Target, an HTH LysR-type domain-containing protein from Sneathiella: MANFRLAQLNTFAKVIELETFSATAEYFGVTQPAITIQISELEKALGVRVVERSSRRTKPTEAGKELLKHVVKIDAAISKMLAGMEKHRGDVGK

Starting nanobody: DVQLVESGGGLVQAGGSLGLSCAASGTVPSLQDMGWYRQAPGKQREMVATSALFQAPNYADSAKGRFTISRDNAKNTVYLQMNSLKPEDTAVYYCNYHKKGGSRSSADYWGQGTQVTVSS

Predicted starting complex, target first:
Amino acid sequence: MANFRLAQLNTFAKVIELETFSATAEYFGVTQPAITIQISELEKALGVRVVERSSRRTKPTEAGKELLKHVVKIDAAISKMLAGMEKHRGDVGK
Amino acid sequence: DVQLVESGGGLVQAGGSLGLSCAASGTVPSLQDMGWYRQAPGKQREMVATSALFQAPNYADSAKGRFTISRDNAKNTVYLQMNSLKPEDTAVYYCNYHKKGGSRSSADYWGQGTQVTVSS
């Protein structure tokens, strides 16, 4: 049962980009355990591990590499959605 | 490490358009924290446009409605489309990748810059 949050995908992408949980925590302004919990909750929701645990620098698992490809596609869809909403912005801002 | 190479700068008449590209080399998992900055002669470098994962891009007030940042992950490239150019847009434009993890400038990667000159 996949019950995950968009914020957890963002955290996962940053963990891989910044290569440590501590750098990711600094990026988001939270504690390192909070990052660890977010990744663990994401992995539980997906039923797979996406971050390698035995590495000095964090690396994606094979499933994690696939997940990153989907994160890129989701970001593109959100960007398109936000661009599409721009033409309606005057409807609520006065 | 990460290297950034800007291209697409040049001379253009006011009211014209210009597209800038920034090719990133090295391993960059995503292009979400990349942005464009510019520096006119005698002025401080200023933000023009930045992006973040799952969020609308941020634009300087001077760029809103005229400039658009975009990404092509397959080419590892970030773009800045500049329309309705004004002489005030004349500057060296820099691509930036911000890797947070220290002082405000210690984790930043910058390209060499590309000159944009807008004539009246």
């Amino acid at each position: 049962m996949a019950n995950f949050r968009l914020a957890q995908l963002n955290t996962f992408a940053k963990v891989i980009e910044l290569e440590t949980f501590s750098a990711t925590a600094e990026y988001f302004g939270v504690t390192q355990p909070a990052i660890t919990i977010q990744i663990s909750e994401l992995e539980k929701a997906l039923g797979v591990r996406v971050v390698e645990r035995s590495s000095r620098r964090t690396k994606p698992t094979e499933a994690g590499k696939e997940l990153l490809k989907h994160v890129v596609k989701i970001d593109a869809a959100i960007s398109k959605m936000l661009a599409g909403m721009e033409k309606h912005r005057g409807d609520v801002g006065k | 490490d990460v290297q950034l190479v800007e291209s697409g700068g040049g001379l253009v008449q006011a009211g014209g358009s210009l597209g800038l590209s920034c090719a990133a080399s090295g391993t960059v998992p995503s292009l979400q924290d990349m942005g464009w900055y510019r520096q006119a002669p005698g002025k401080q470098r200023e933000m023009v446009a930045t992006s973040a994962l799952f969020q609308a891009p941020n634009y300087a007030d001077s760029a809103k409605g005229r400039f658009t940042i975009s990404r092509d992950n397959a080419k590892n490239t970030v773009y800045l489309q500049m329309n309705s150019l004004k002489p005030e847009d004349t500057a060296v434009y820099y691509c930036n990748y911000h890797k947070k993890g220290g002082s405000r400038s210690s984790a930043d990667y910058w390209g060499q810059g590309t000159q944009v000159t807008v004539s009246s």

The site is mostly helical, with a largely hydrophobic patch (Leu6, Leu9, Val71, Ile74, Ile78) and charged residues including Lys14, Glu17 and Asp75. The nanobody meets it with all three CDR loops and part of its framework. Numbering runs sequentially along each chain, without an antibody scheme. All structures here are predictions, and each change in binding reflects a model's assessment of the interface rather than a measurement.

## Variant 1: position 33

Asp33→Phe, in CDR1, brings a large predicted loss against the starting design. The aspartate, although near the target's like-charged Glu17, forms a salt bridge with its Lys14 and a hydrogen bond with its Tyr27. Phenylalanine can make neither, and the model finds no reliable placement for the nanobody.

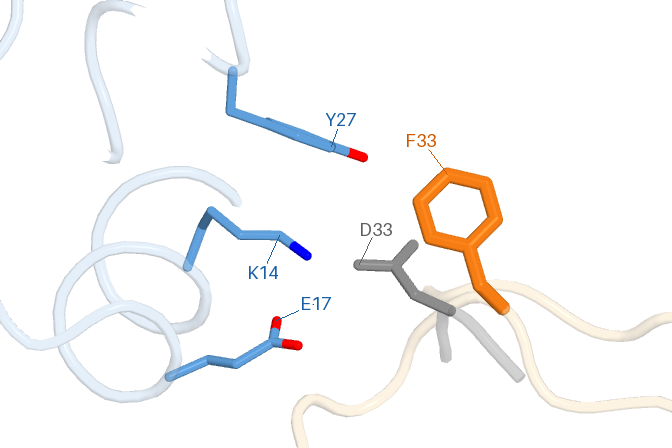
Asp33→Phe near target Lys14, Glu17 and Tyr27, with the old side chain gray, the new one orange and target residues blue. The close-ups each come from a single predicted structure, whose polar contacts are dashed; the description keeps to bonds found in a majority of the models.

## Variant 2: positions 33 and 97

Asp33→Pro/Tyr97→Trp underperforms in silico. Proline removes the charge facing target Lys14, while tryptophan replaces a CDR3 tyrosine that hydrogen-bonds to target Glu17. The docking becomes uncertain, and either mutation could be responsible.

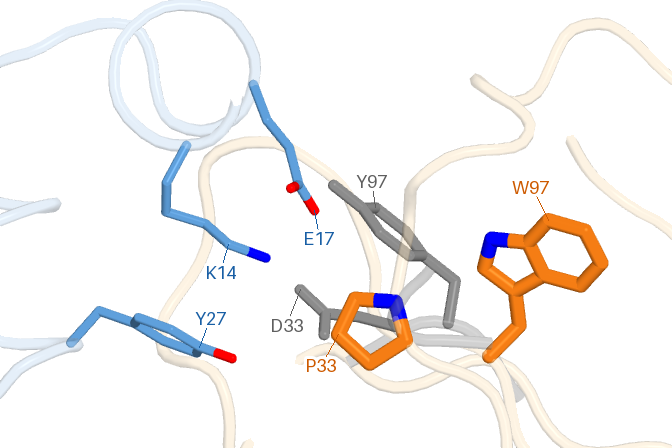
Asp33→Pro/Tyr97→Trp with target Lys14, Glu17 and Tyr27.

## Variant 3: position 54

Phe54→Gln is predicted to bind far worse. This CDR2 ring nestles among the target's Leu6, Leu9, Asn10, Val71, Ile74 and Ile78, and its backbone hydrogen-bonds to Asp75. Polar glutamine probably suits that greasy pocket poorly, and no dependable binding mode emerges.

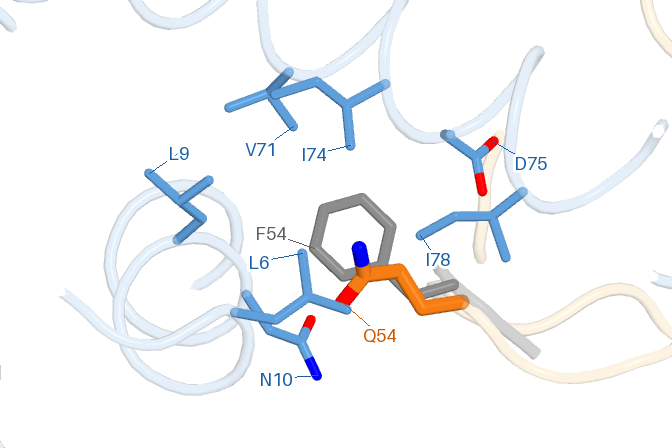
Phe54→Gln, laid onto the earlier design's pose, amid target Leu6, Leu9, Val71, Ile74 and Ile78.

## Variant 4: positions 53 and 101

Leu53→Phe/Gly101→Ala gives a predicted loss. Leu53, in CDR2, rests against target Asn10, Val71 and Asp75, whereas Gly101, in CDR3, only grazes target Glu26. Crowding at position 53 is plausible, but the paired mutations and an uncertain pose leave the cause open.

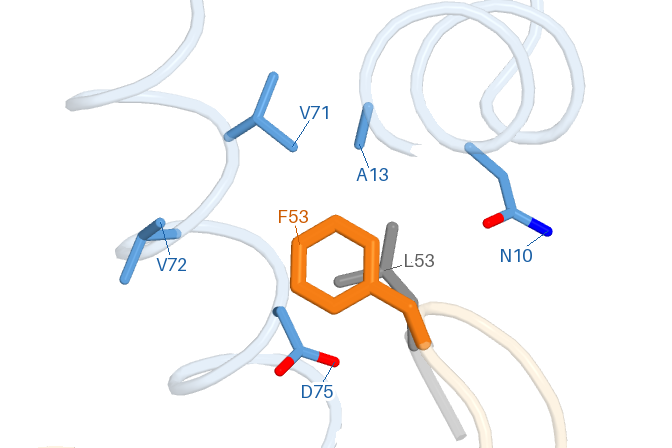
Leu53→Phe near target Asn10, Val71 and Asp75.

## Variant 5: positions 30 and 31

Ser30→Ala/Leu31→Ile outperforms the starting design in silico and becomes the running best. In CDR1, Leu31 has no consistent partner, but isoleucine settles against target Val71 and Val72. Position 30 shifts from brushing target Glu17 to brushing Val72. The added hydrophobic contact may explain the gain, though neither mutation is tested alone.

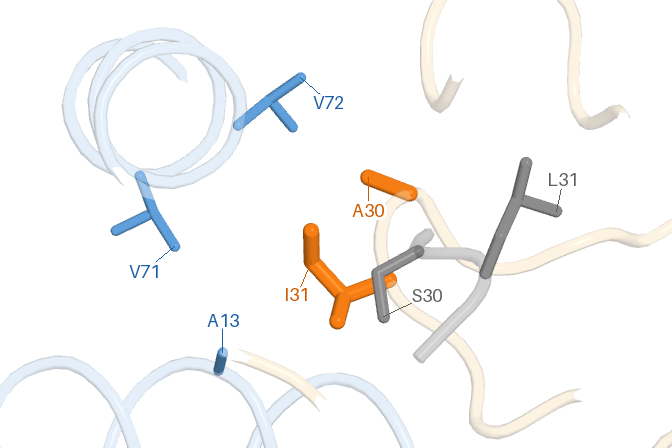
Ser30→Ala/Leu31→Ile near target Ala13, Val71 and Val72, with the old binder laid onto the new pose.

## Variant 6: positions 33 and 97

Asp33→Gly/Tyr97→Phe falls far below the running best in silico. Glycine gives up the bonds to target Lys14 and Tyr27, and phenylalanine lacks the hydroxyl that reaches Glu17. Both positions disengage, the nanobody shifts, and its Pro29 leaves Glu17. The two mutations' effects cannot be separated.

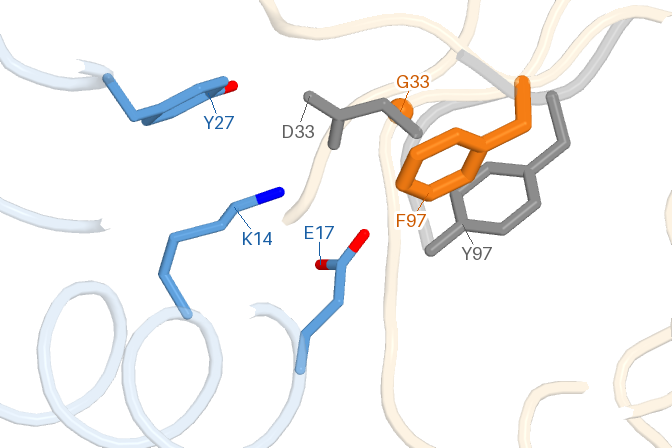
Asp33→Gly/Tyr97→Phe with target Lys14, Glu17 and Tyr27.

## Variant 7: position 56

Ala56→Ser leaves predicted binding about the same and is not kept. Either residue at this CDR2 position only skims target Leu82, so the added hydroxyl seems to find no use.

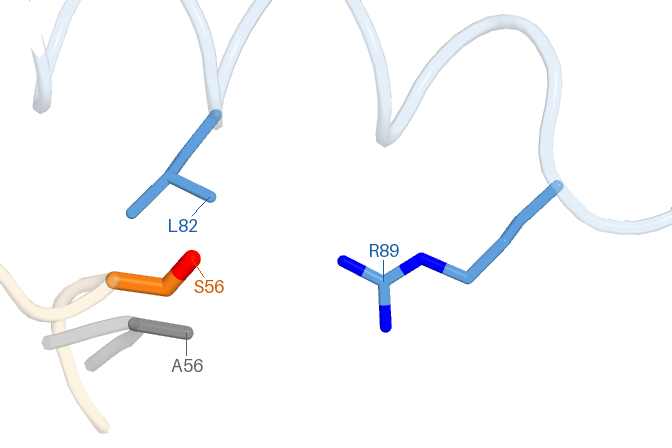
Ala56→Ser near target Leu82 and Arg89.

## Variant 8: position 53

Leu53→Phe, now alone, is predicted to bind worse. The ring keeps target Asp75 but trades Asn10 and Val71 for Ala13 and Val72. The nanobody's Gln32 gains hydrogen bonds to target Lys14 and the Ala13 backbone, yet its Phe54 loses Leu6, Ile31 loses Val72 and Pro29 loses Glu17. The extra bulk apparently unsettles neighboring contacts.

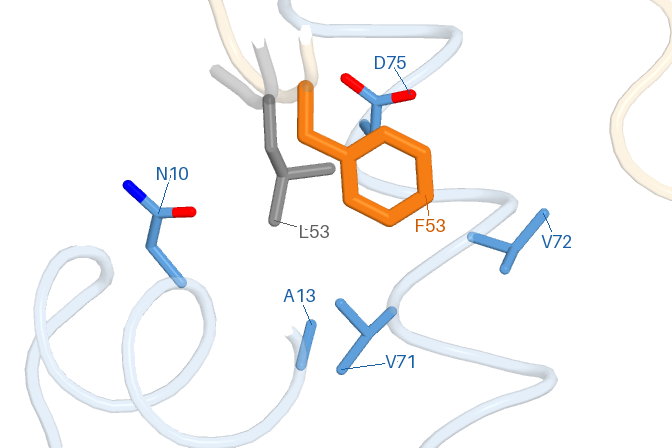
Leu53→Phe among target Asn10, Ala13, Val71, Val72 and Asp75.

## Variant 9: position 32

Gln32→Lys yields a predicted gain and joins the running best. Both side chains at this CDR1 position make only glancing contact with target Glu17, though a positive charge may suit that acidic neighbor. The benefit could also be indirect: the nanobody's Ile31 now reaches target Ala13, and its framework Arg71 hydrogen-bonds to target Ser79.

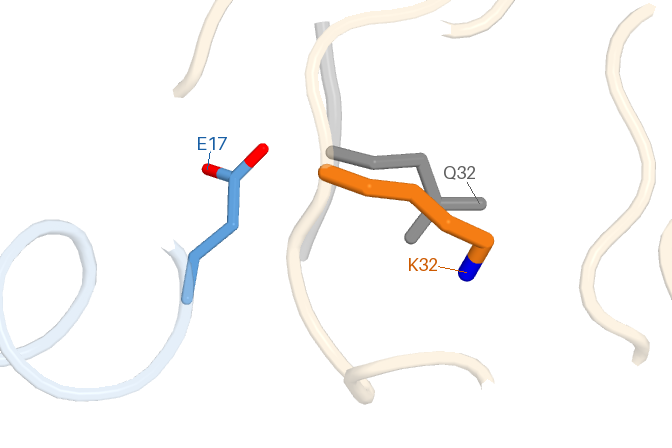
Gln32→Lys beside target Glu17.

## Variant 10: position 101

Gly101→Ser makes no appreciable difference in silico and is set aside. Glycine's faint contact with target Ala23 disappears, suggesting that it contributes little.

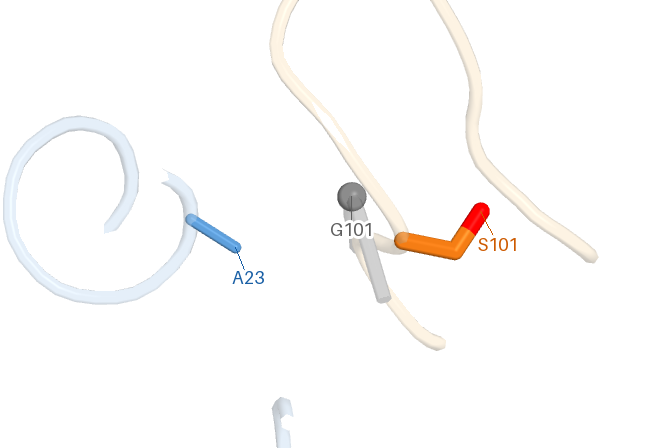
Gly101→Ser near target Ala23.

## Variant 11: position 107

With Ala107→Glu, predicted binding holds level and the running best stands. Neither residue at this CDR3 position engages the target consistently, so the new charge has no evident partner.

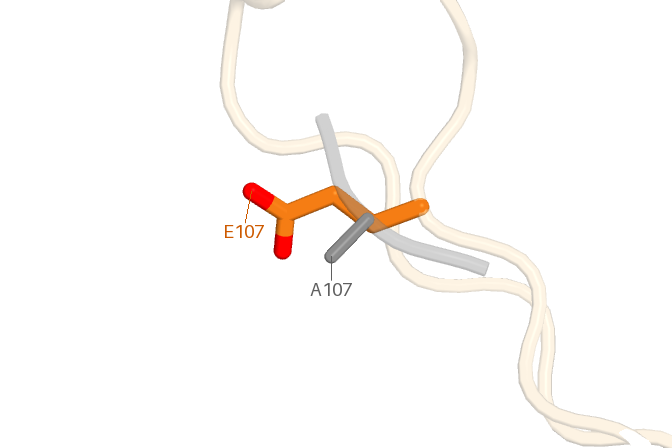
Ala107→Glu, with no target residue close enough to draw.

## Variant 12: position 31

Ile31→Tyr underperforms badly in silico. The larger ring keeps target Ala13 but leaves Val71 and Val72 for Ile16, Glu17 and Leu68. The nanobody's Ala30 and Lys32 gain contacts, but its Pro29 and Leu53 lose some, and its Arg71 loses a salt bridge to target Asp75. A compact side chain seems to fit the valines better.

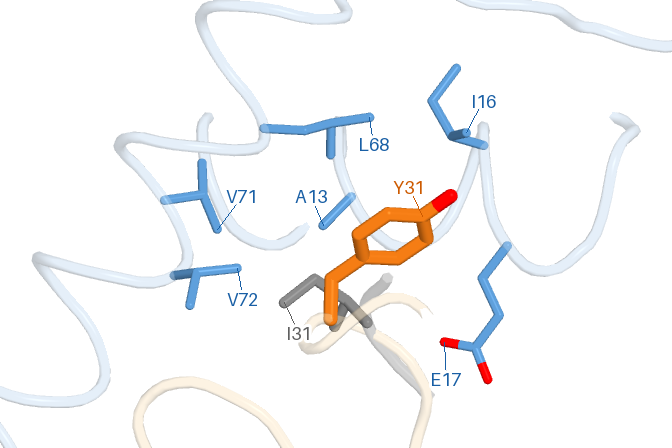
Ile31→Tyr among target Ala13, Ile16, Glu17, Leu68, Val71 and Val72.

## Variant 13: positions 56 and 97

Ala56→Gly/Tyr97→Phe produces a large predicted loss. Position 56 still skims target Leu82, but Phe97 no longer holds Glu17, and the framework's Arg71 and Asn73 lose hydrogen bonds to target Ser79 and Asp75. The missing hydroxyl is the likelier cause, although glycine could also loosen CDR2.

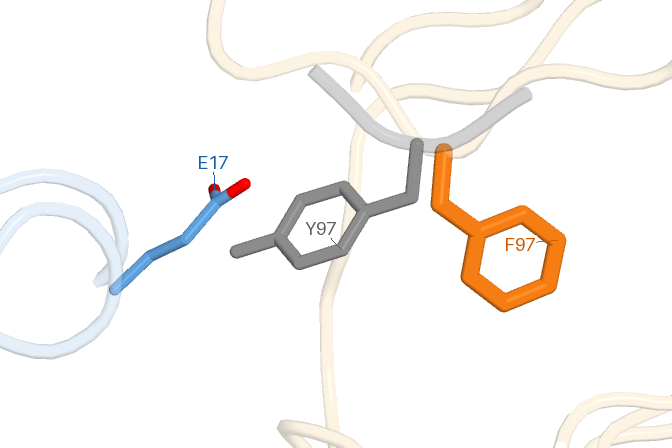
Tyr97→Phe beside target Glu17.

## Variant 14: position 54

Phe54→Val is predicted to bind much worse, and the model cannot place it with confidence. Valine is hydrophobic but probably too short to span the target's pocket from Leu6 to Ile78. Taken with the glutamine result, this suggests a need for both bulk and nonpolar character.

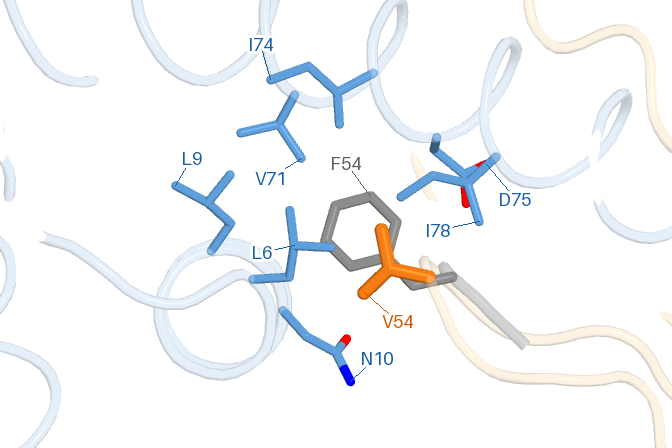
Phe54→Val amid target Leu6, Leu9, Val71, Ile74 and Ile78.

## Variant 15: position 102

Gly102→Ser is neutral in silico and is not carried forward. This CDR3 position exchanges light contact with target Leu18, Thr20 and Ala23 for equally light contact with Ala23 and Glu26.

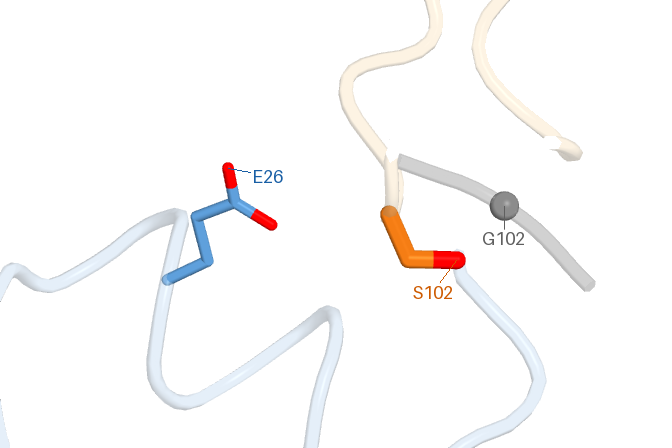
Gly102→Ser near target Glu26, with the old binder laid onto the new pose.

## Variant 16: position 101

Gly101→Ala, by itself, performs on a par with the running best in silico and is dropped. Alanine still grazes target Ala23, and the nanobody's Lys100 leaves target Tyr27 at no apparent cost. This fits Leu53→Phe being the main problem in variant 4.

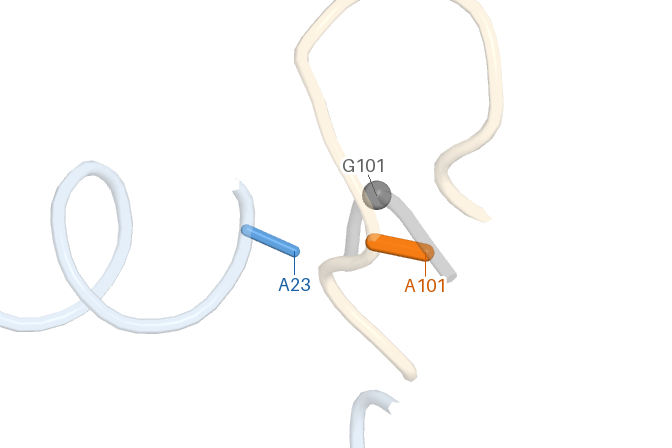
Gly101→Ala near target Ala23.

## Variant 17: position 53

Leu53→Phe, now alongside Lys32, shows a large predicted loss. The ring retains target Val71 and Asp75 but swaps Asn10 for Ala13, while the nanobody's Ile31 and Ala56 gain target Leu68 and Leu82, respectively. These contacts do not explain so steep a drop, but leucine is again preferred.

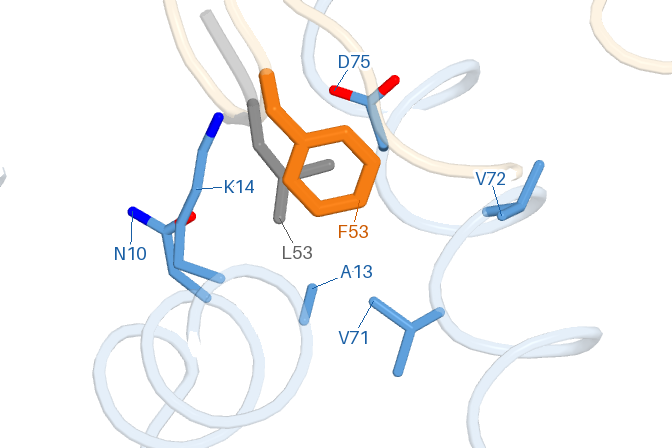
Leu53→Phe among target Asn10, Ala13, Lys14, Val71 and Asp75.

## Variant 18: position 97

Tyr97→Lys is predicted to bind far worse. Despite its opposite charge, lysine scarcely reaches target Glu17, which tyrosine both leans on and hydrogen-bonds. The nanobody's Pro29, Ile31 and Arg71 also lose contacts. Since tryptophan and phenylalanine appear in losing variants too, the ring and hydroxyl probably work together.

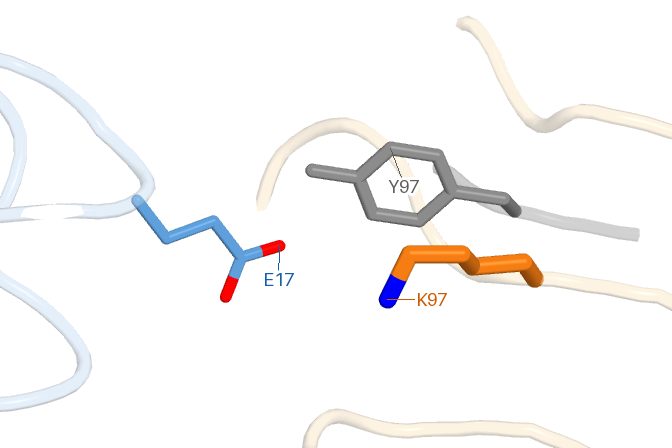
Tyr97→Lys beside target Glu17.

## Variant 19: position 28

Val28→Ser outperforms the running best in silico and is kept. Neither residue has a steady target partner, so the effect may come through the shape of CDR1. Its Ala30 takes over from Pro29 against target Glu17, while Ile31 leaves target Ala13 and Asp33 loses its hydrogen bond to target Tyr27. The contacts alone do not account for the gain.

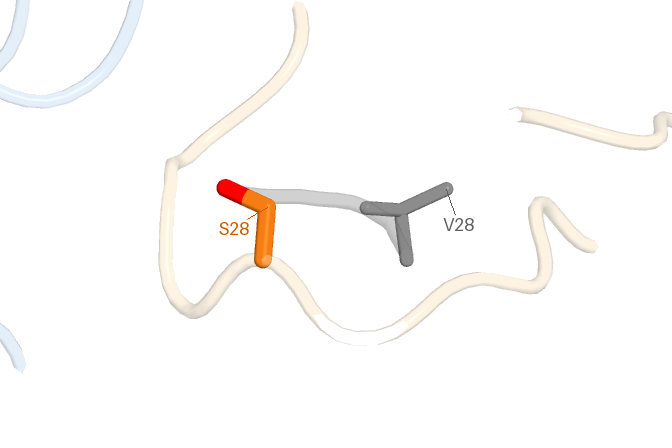
Val28→Ser, with no target residue close enough to draw.

## What the target wants

The best design overall carries Val28→Ser/Ser30→Ala/Leu31→Ile/Gln32→Lys, all in CDR1, and is predicted to bind far better than the start, with a confidently modelled interface.

Final sequence: DVQLVESGGGLVQAGGSLGLSCAASGTSPAIKDMGWYRQAPGKQREMVATSALFQAPNYADSAKGRFTISRDNAKNTVYLQMNSLKPEDTAVYYCNYHKKGGSRSSADYWGQGTQVTVSS

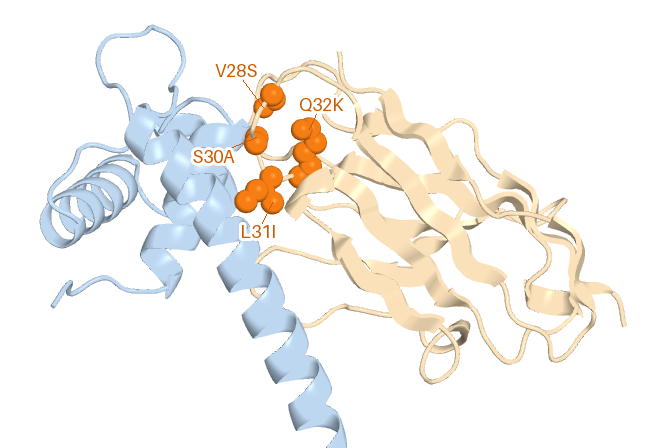
The final complex, with the target pale blue, the binder pale orange and side chains that differ from the start as orange spheres.

The predictions favor a large hydrophobic ring at nanobody position 54, filling the target's pocket around Leu6, Leu9, Val71, Ile74 and Ile78. Nearby, they favor aliphatic side chains: Leu53 against target Val71 and Asp75, and Ile31 against target Val71 and Val72. The preferred polar anchors are the nanobody's Asp33, paired with target Lys14, and its Tyr97, hydrogen-bonded to target Glu17. Framework Arg71 and Asn73 also hold target Asp75, though neither is mutated here.

Around these anchors, the model prefers serine at 28 and lysine at 32, with alanine at 30 lying against target Ile16 and Glu17. It is indifferent to the single mutations tried at 56, 101, 102 and 107. It argues against aromatic bulk at 31 or 53, a smaller or polar residue at 54, removing the acid at 33, and replacing the tyrosine at 97, even with a seemingly complementary charge.